Mutating a nanobody against a KOW domain-containing protein

The target is a KOW domain-containing protein from Eubacteriales: MCSHVSDLVISLAGRDRDEVMLVVREEENFLWLANGKLRRAEKPKRKKRRHTTFVAHCDERTREKLLTTGRLTNSDIRKALSIWAGENQNTDQERESEHG

The starting nanobody, numbered sequentially rather than by an antibody scheme, is: QVQLVESGGGLVQPGGSLRLSCVASGFTSSNPKIDIIGWFRQAPGKEREGLSRIIITGGVATSYSDSVKGRFTISRDNAKNTVYLQMNSLKPEDTAVYYCARALLTGPERAKYSYWGQGTQVTVSS

All structures and changes in binding here are computed, not measured in a laboratory.

Would a colleague be justified in expecting weaker binding from Ile36Glu, Arg53Asn and Glu109Ala together? The nanobody's Ile36 rests against target Asp18, its Arg53 forms a salt bridge with that aspartate, and its Glu109 forms another with target Lys37. Yes, predicted binding is far weaker, and the starting design remains our reference. No reliable pose emerges. Removing both salt bridges while placing an acid near Asp18 is a plausible cause, though we cannot divide the blame.

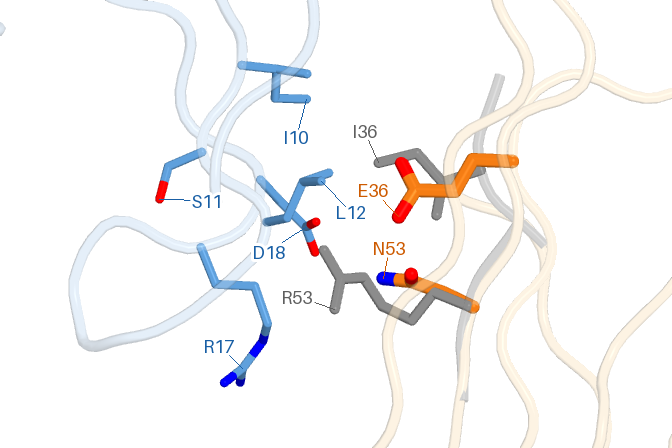
Arg53Asn and Ile36Glu are overlaid on the earlier pose, with old side chains gray, new ones orange and target residues, including Arg17 and Asp18, blue. Only one of the repeated predictions is pictured each time, with dashes for its possible hydrogen bonds; the description keeps to bonds found in a majority of the models.

If we make Pro108Val in CDR3, does modelled binding suffer? The proline lies against target Leu81 and Trp84 and shares a backbone hydrogen bond with target Val20. Yes, it suffers. The pose shifts, and valine keeps only the Leu81 contact. Proline's rigid ring probably shapes the loop to fit against the tryptophan.

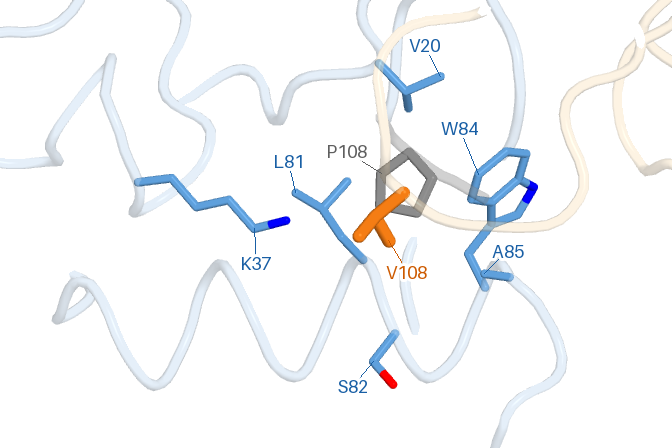
Pro108Val appears with target Val20, Leu81 and Trp84.

Is the mutant combining Lys33Leu, Ile36His and Thr57His an improvement? Lys33 in CDR1 hydrogen bonds to the backbone of target Trp84, Ile36 meets target Asp18, and Thr57 in CDR2 bonds to the backbone of target Phe54. No, the prediction is a large step backward, with no dependable placement. Leucine cannot supply lysine's side-chain hydrogen bond, and either histidine might fit poorly.

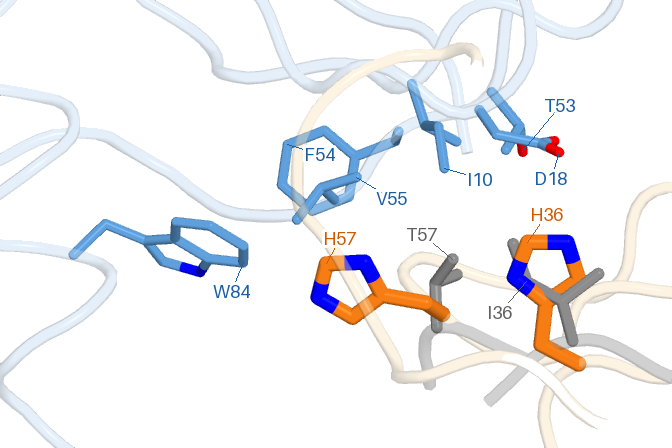
Thr57His and Ile36His are overlaid on the earlier pose near target Asp18, Phe54 and Val55.

Do Arg53Trp, Gly107Trp and Pro108Val weaken or strengthen predicted binding? Arg53 pairs with target Asp18, Gly107 grazes target Trp84 and Ala85, and Pro108 sits against that same helix. They weaken it greatly, leaving the pose uncertain. Pro108Val is already unfavorable alone, and losing a salt bridge while adding two bulky rings probably compounds the damage.

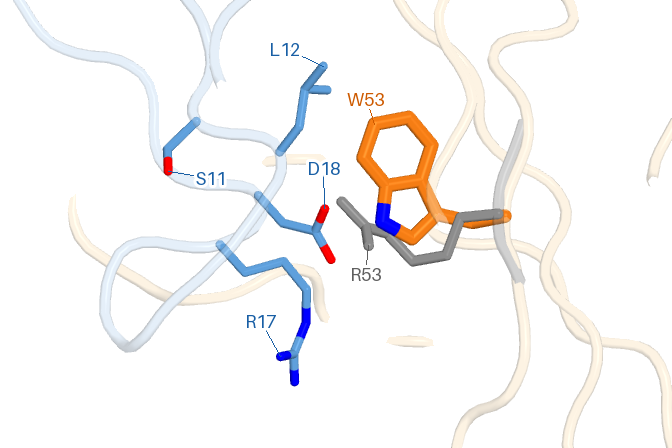
Arg53Trp is overlaid on the earlier pose beside target Arg17 and Asp18.

Can Lys33Leu, Arg53Phe and Thr62Met be regarded as beneficial? Lys33 lies along target Trp84, Ala85 and Asn88, Arg53 reaches target Asp18, and Thr62 brushes target Leu12. No, they are predicted to be highly detrimental, and no convincing complex forms. Hydrophobic groups replace two positive side chains, so the loss of their polar bonds is a reasonable suspect.

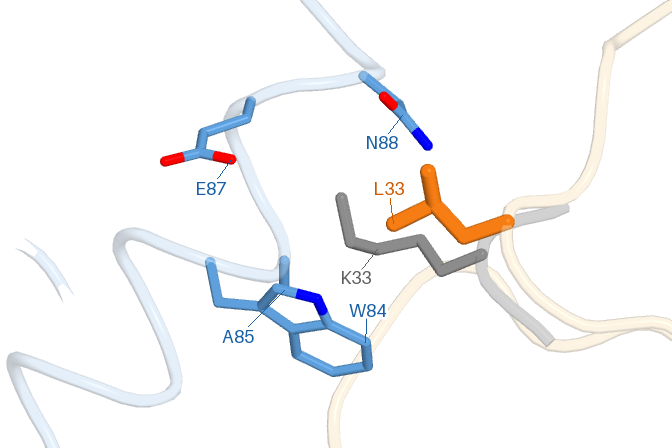
Lys33Leu is overlaid on the earlier pose near target Trp84, Ala85 and Asn88.

Is it true that Ile55Phe lowers predicted affinity? This CDR2 isoleucine nestles against Ile10 on a target strand. Yes, predicted affinity falls sharply, and the nanobody cannot be placed reliably. Both side chains are hydrophobic, which suggests that the aromatic ring is too large or too flat for the space.

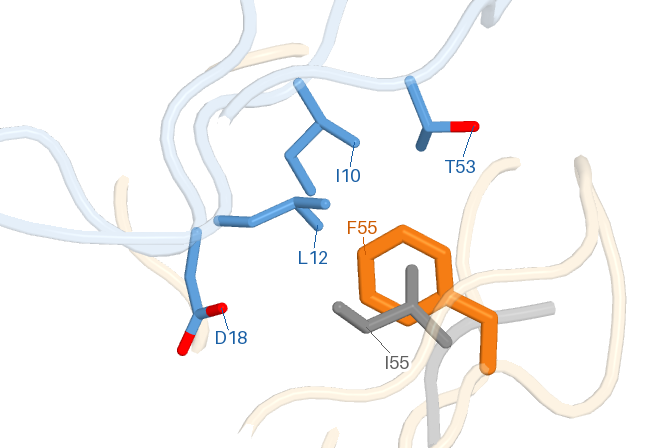
Ile55Phe is overlaid on the earlier pose beside target Ile10 and Leu12.

Would modelled binding suffer with Arg110His? This CDR3 arginine hydrogen bonds to the backbones of target Arg15 and Arg17 and leans on target Asp18. Yes, it would. Histidine only skims that loop, and the nanobody's Pro108 loses its bond to target Val20, although its Ser63 gains one to target Leu12. Histidine probably lacks the reach to replace arginine.

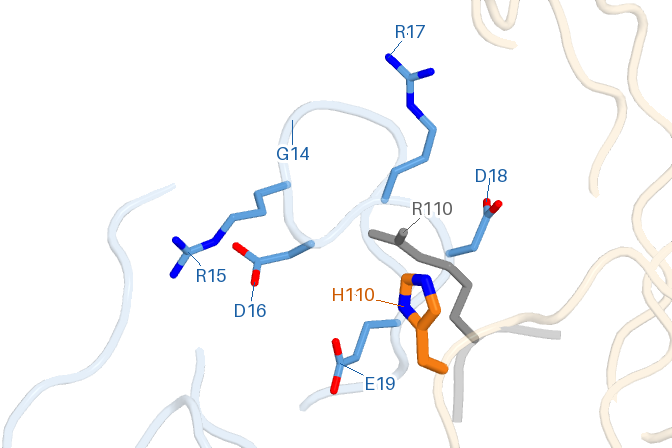
Arg110His appears with target Arg15, Arg17, Asp18 and Glu19.

Is Pro32Val an improvement over the reference? This CDR1 proline makes only glancing contact with target Asn88. Yes, predicted binding improves, and this mutant becomes the reference. Valine has no consistent target contact, and the backbone bond between nanobody Pro108 and target Val20 disappears, so the contacts do not explain the gain. Perhaps CDR1 settles more comfortably without proline's constraint.

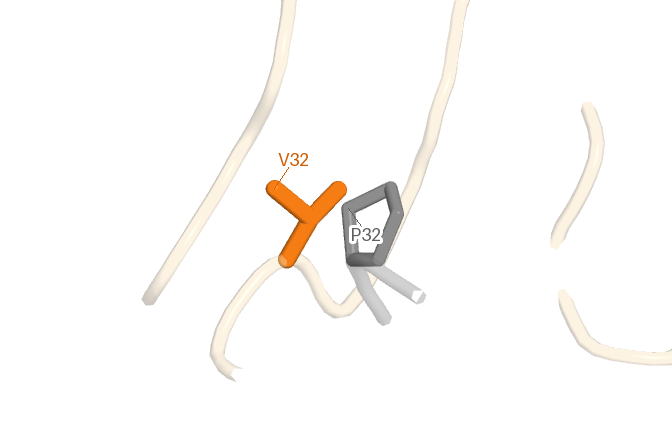
Pro32Val is shown with no target residue near enough to draw.

Does Thr57Gly weaken or strengthen computed binding? The threonine bonds to the backbone of target Phe54 and rests on target Val55. It weakens it. Glycine hardly reaches Val55, although the nanobody's Gly58 gains a backbone bond to that residue. In this setting, the new bond apparently cannot make up for the missing side chain.

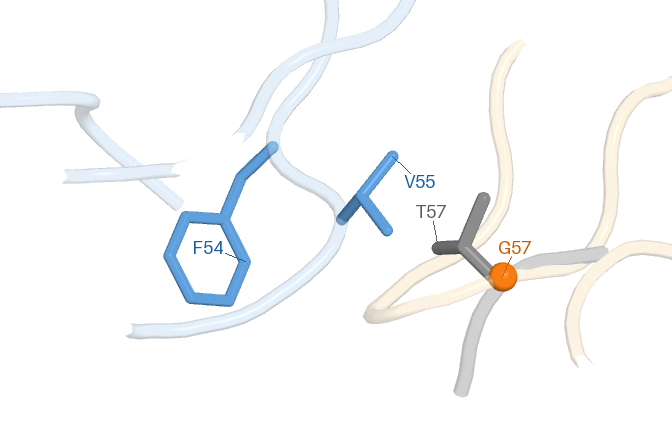
Thr57Gly appears beside target Phe54 and Val55.

Can we call Ser30Trp, Asn31Leu and Ala111Arg beneficial? Ser30 and Asn31 lightly touch target Asn88 and Gln89, respectively, while Ala111 sits against target Asp18 and shares a backbone bond with it. No, predicted binding is much poorer, with no trustworthy pose. Arginine near an aspartate sounds attractive, but there may be no room for it, and either CDR1 mutation could also be responsible.

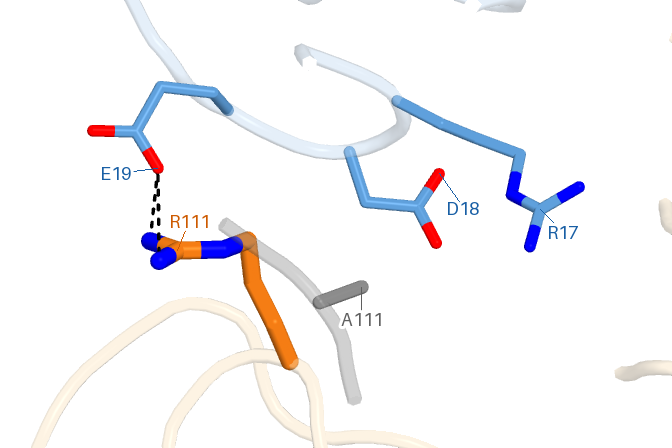
Ala111Arg appears with target Arg17, Asp18 and Glu19.

Suppose a colleague expects Ala61His to bind more poorly than the reference, where this CDR2 alanine contacts target Thr53. Does the prediction agree? Yes, it does. Histidine still contacts Thr53, and nanobody Pro108 even regains its bond to target Val20. The contacts leave the loss unexplained, though a small side chain may be easier to accommodate.

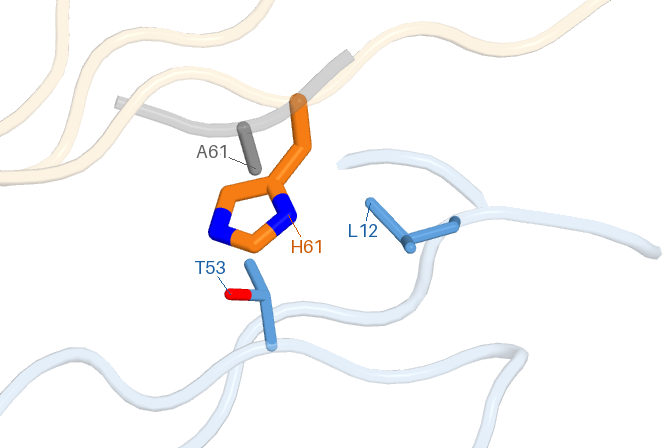
Ala61His appears beside target Leu12 and Thr53.

If we make Arg110Tyr, does predicted binding suffer? In the current reference, the arginine lies against target Glu19. Yes, it suffers badly. Tyrosine also lies against Glu19, so contact alone tells us little. Since histidine loses ground here too, this acidic stretch of the target probably prefers a flexible, positive side chain to a ring.

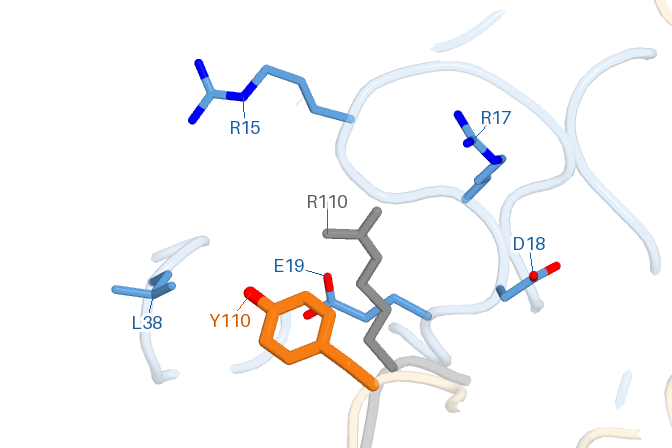
Arg110Tyr appears with target Arg15, Arg17, Asp18 and Glu19.

Do Ile55Val, Thr57Ser and Thr106Ile improve on the reference? Here Ile55 touches target Leu12, Thr57 engages target Phe54 and Val55, and Thr106 grazes target Ala85. No, predicted binding is on par, and the reference stays. Valine meets target Ile10 and Leu12, serine preserves threonine's contacts, and isoleucine remains peripheral. The nanobody's Gly58 and Gly59 gain backbone bonds to the target strand, while its Tyr113 loses a bond to target Asp18. The two CDR2 mutations seem to preserve the necessary chemistry.

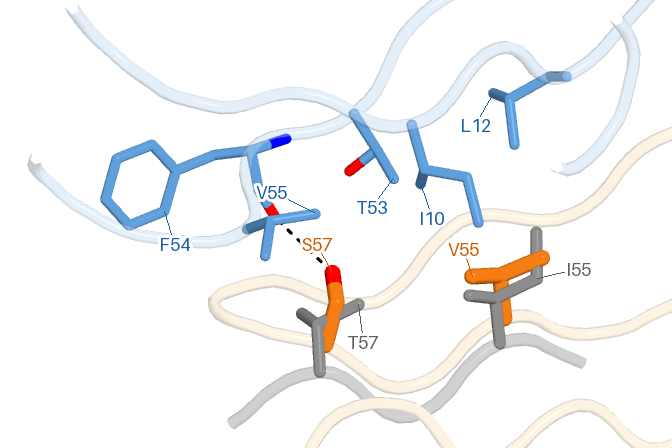
Thr57Ser and Ile55Val appear with target Ile10, Leu12, Phe54 and Val55.

Do Ile36Lys, Ile55Leu and Tyr113Asn weaken or strengthen modelled binding? Ile36 touches target Asp18, Tyr113 hydrogen bonds to it, and Ile55 meets target Leu12. They weaken it severely, and no clear pose results. Burying a lysine or changing the branching at position 55 could disturb the fit, but this mutant isolates no single cause.

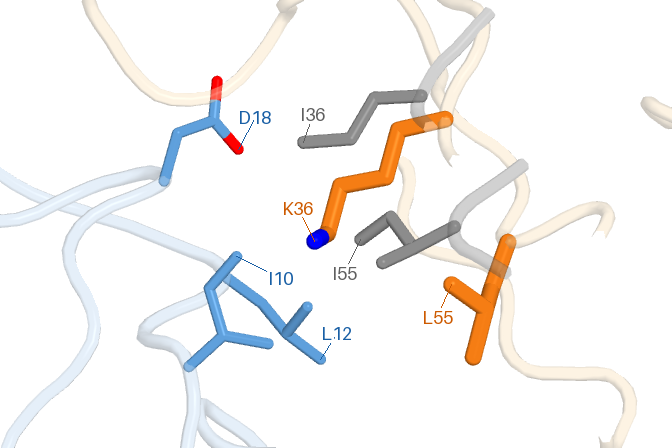
Ile36Lys and Ile55Leu are overlaid on the earlier pose near target Ile10, Leu12 and Asp18.

Can Tyr113Phe be regarded as beneficial? It removes the hydroxyl from a CDR3 tyrosine that hydrogen bonds to target Asp18. No, it is predicted to make little difference, and we keep the reference. Phenylalanine scarcely touches Asp18. The bond seems dispensable, perhaps because the aspartate has other partners on the nanobody.

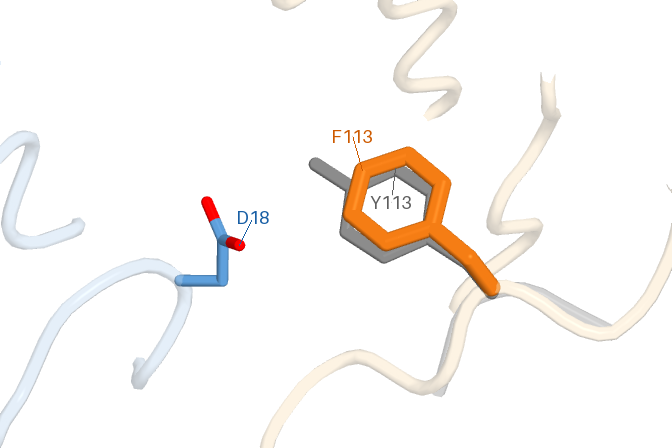
Tyr113Phe appears beside target Asp18.

Is it true that Leu105Met gives poorer predicted binding? This CDR3 leucine only brushes target Ile10 and Asp18. No, predicted binding is far stronger, and this mutant becomes the reference. Methionine settles against Ile10, and nanobody Pro108 closes onto target Val20 and recovers its backbone bond, while the nanobody's Ala111 loses its packing on Asp18 and its Tyr113 loses its hydrogen bond there. The longer, unbranched side chain probably reaches a hydrophobic surface that leucine covers poorly.

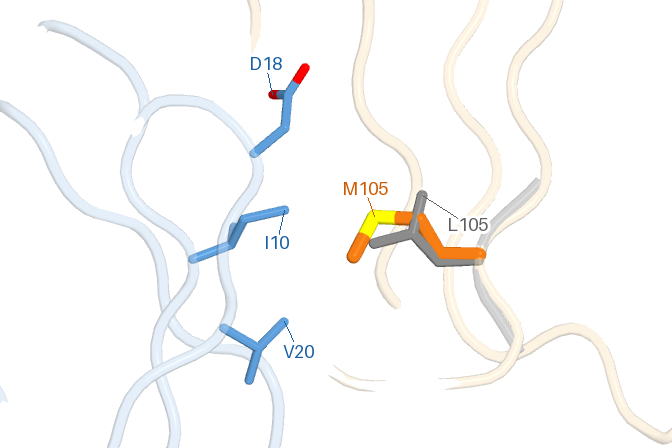
Leu105Met appears with target Ile10, Asp18 and Val20.

Would computed binding suffer with Thr57Gly, Gly59Asp and Val60Thr together? Thr57 engages target Phe54 and Val55, while Gly59 and Val60 have no lasting target contact. No, computed binding improves, and all three mutations enter the reference. Asp59 lies against target Met1 and Phe54 and hydrogen bonds to both backbones. Gly57 and Thr60 touch the target only lightly, and nanobody Ser30 gains a backbone bond with target Gln89. Since Thr57Gly alone hurts an earlier reference, the new Asp59 contacts may compensate for it, but no single mutation can take the credit.

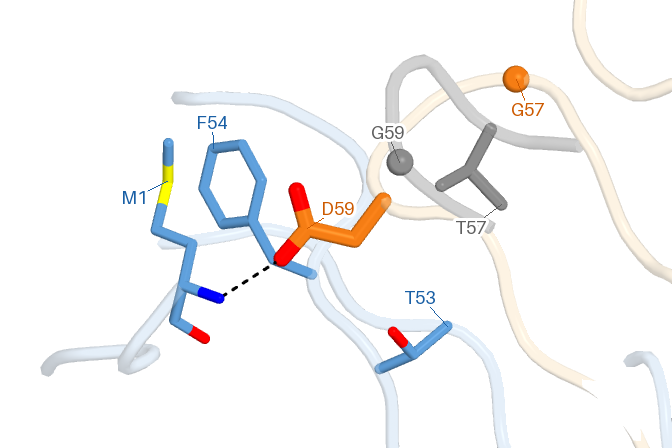
Thr57Gly and Gly59Asp appear near target Met1, Thr53 and Phe54, with the earlier nanobody overlaid on the mutant's pose.

The best design overall carries Pro32Val, Thr57Gly, Gly59Asp, Val60Thr and Leu105Met, and is predicted to bind far better than the start, with a confidently modelled interface: QVQLVESGGGLVQPGGSLRLSCVASGFTSSNVKIDIIGWFRQAPGKEREGLSRIIIGGDTATSYSDSVKGRFTISRDNAKNTVYLQMNSLKPEDTAVYYCARALMTGPERAKYSYWGQGTQVTVSS

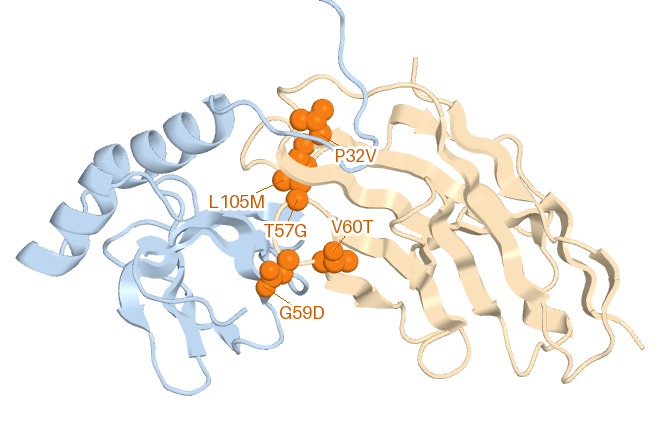
The final complex shows the target in pale blue, the nanobody in pale orange and the mutated side chains as orange spheres.

What, then, does this target want from a binder? The predictions favor well-fitted hydrophobic cover for target Ile10, supplied by the nanobody's Ile34, Ile55 and Met105, with Pro108 against target Val20, Leu81 and Trp84. They also favor Arg110 at the target loop around Asp18. The best designs retain Ile36 and Arg53 at that aspartate, Glu109 opposite target Lys37, and Lys33 at target Trp84, although these four are changed only in combinations. CDR2 appears to need a polar hold near target Phe54, through either a hydroxyl at position 57 or the remodelled loop containing Asp59.

On the nanobody, the predictions prefer valine to proline at position 32 and tolerate losing the Tyr113 hydroxyl. They argue against phenylalanine at 55, histidine at 61, valine at 108, histidine or tyrosine at 110, and glycine at 57 on its own.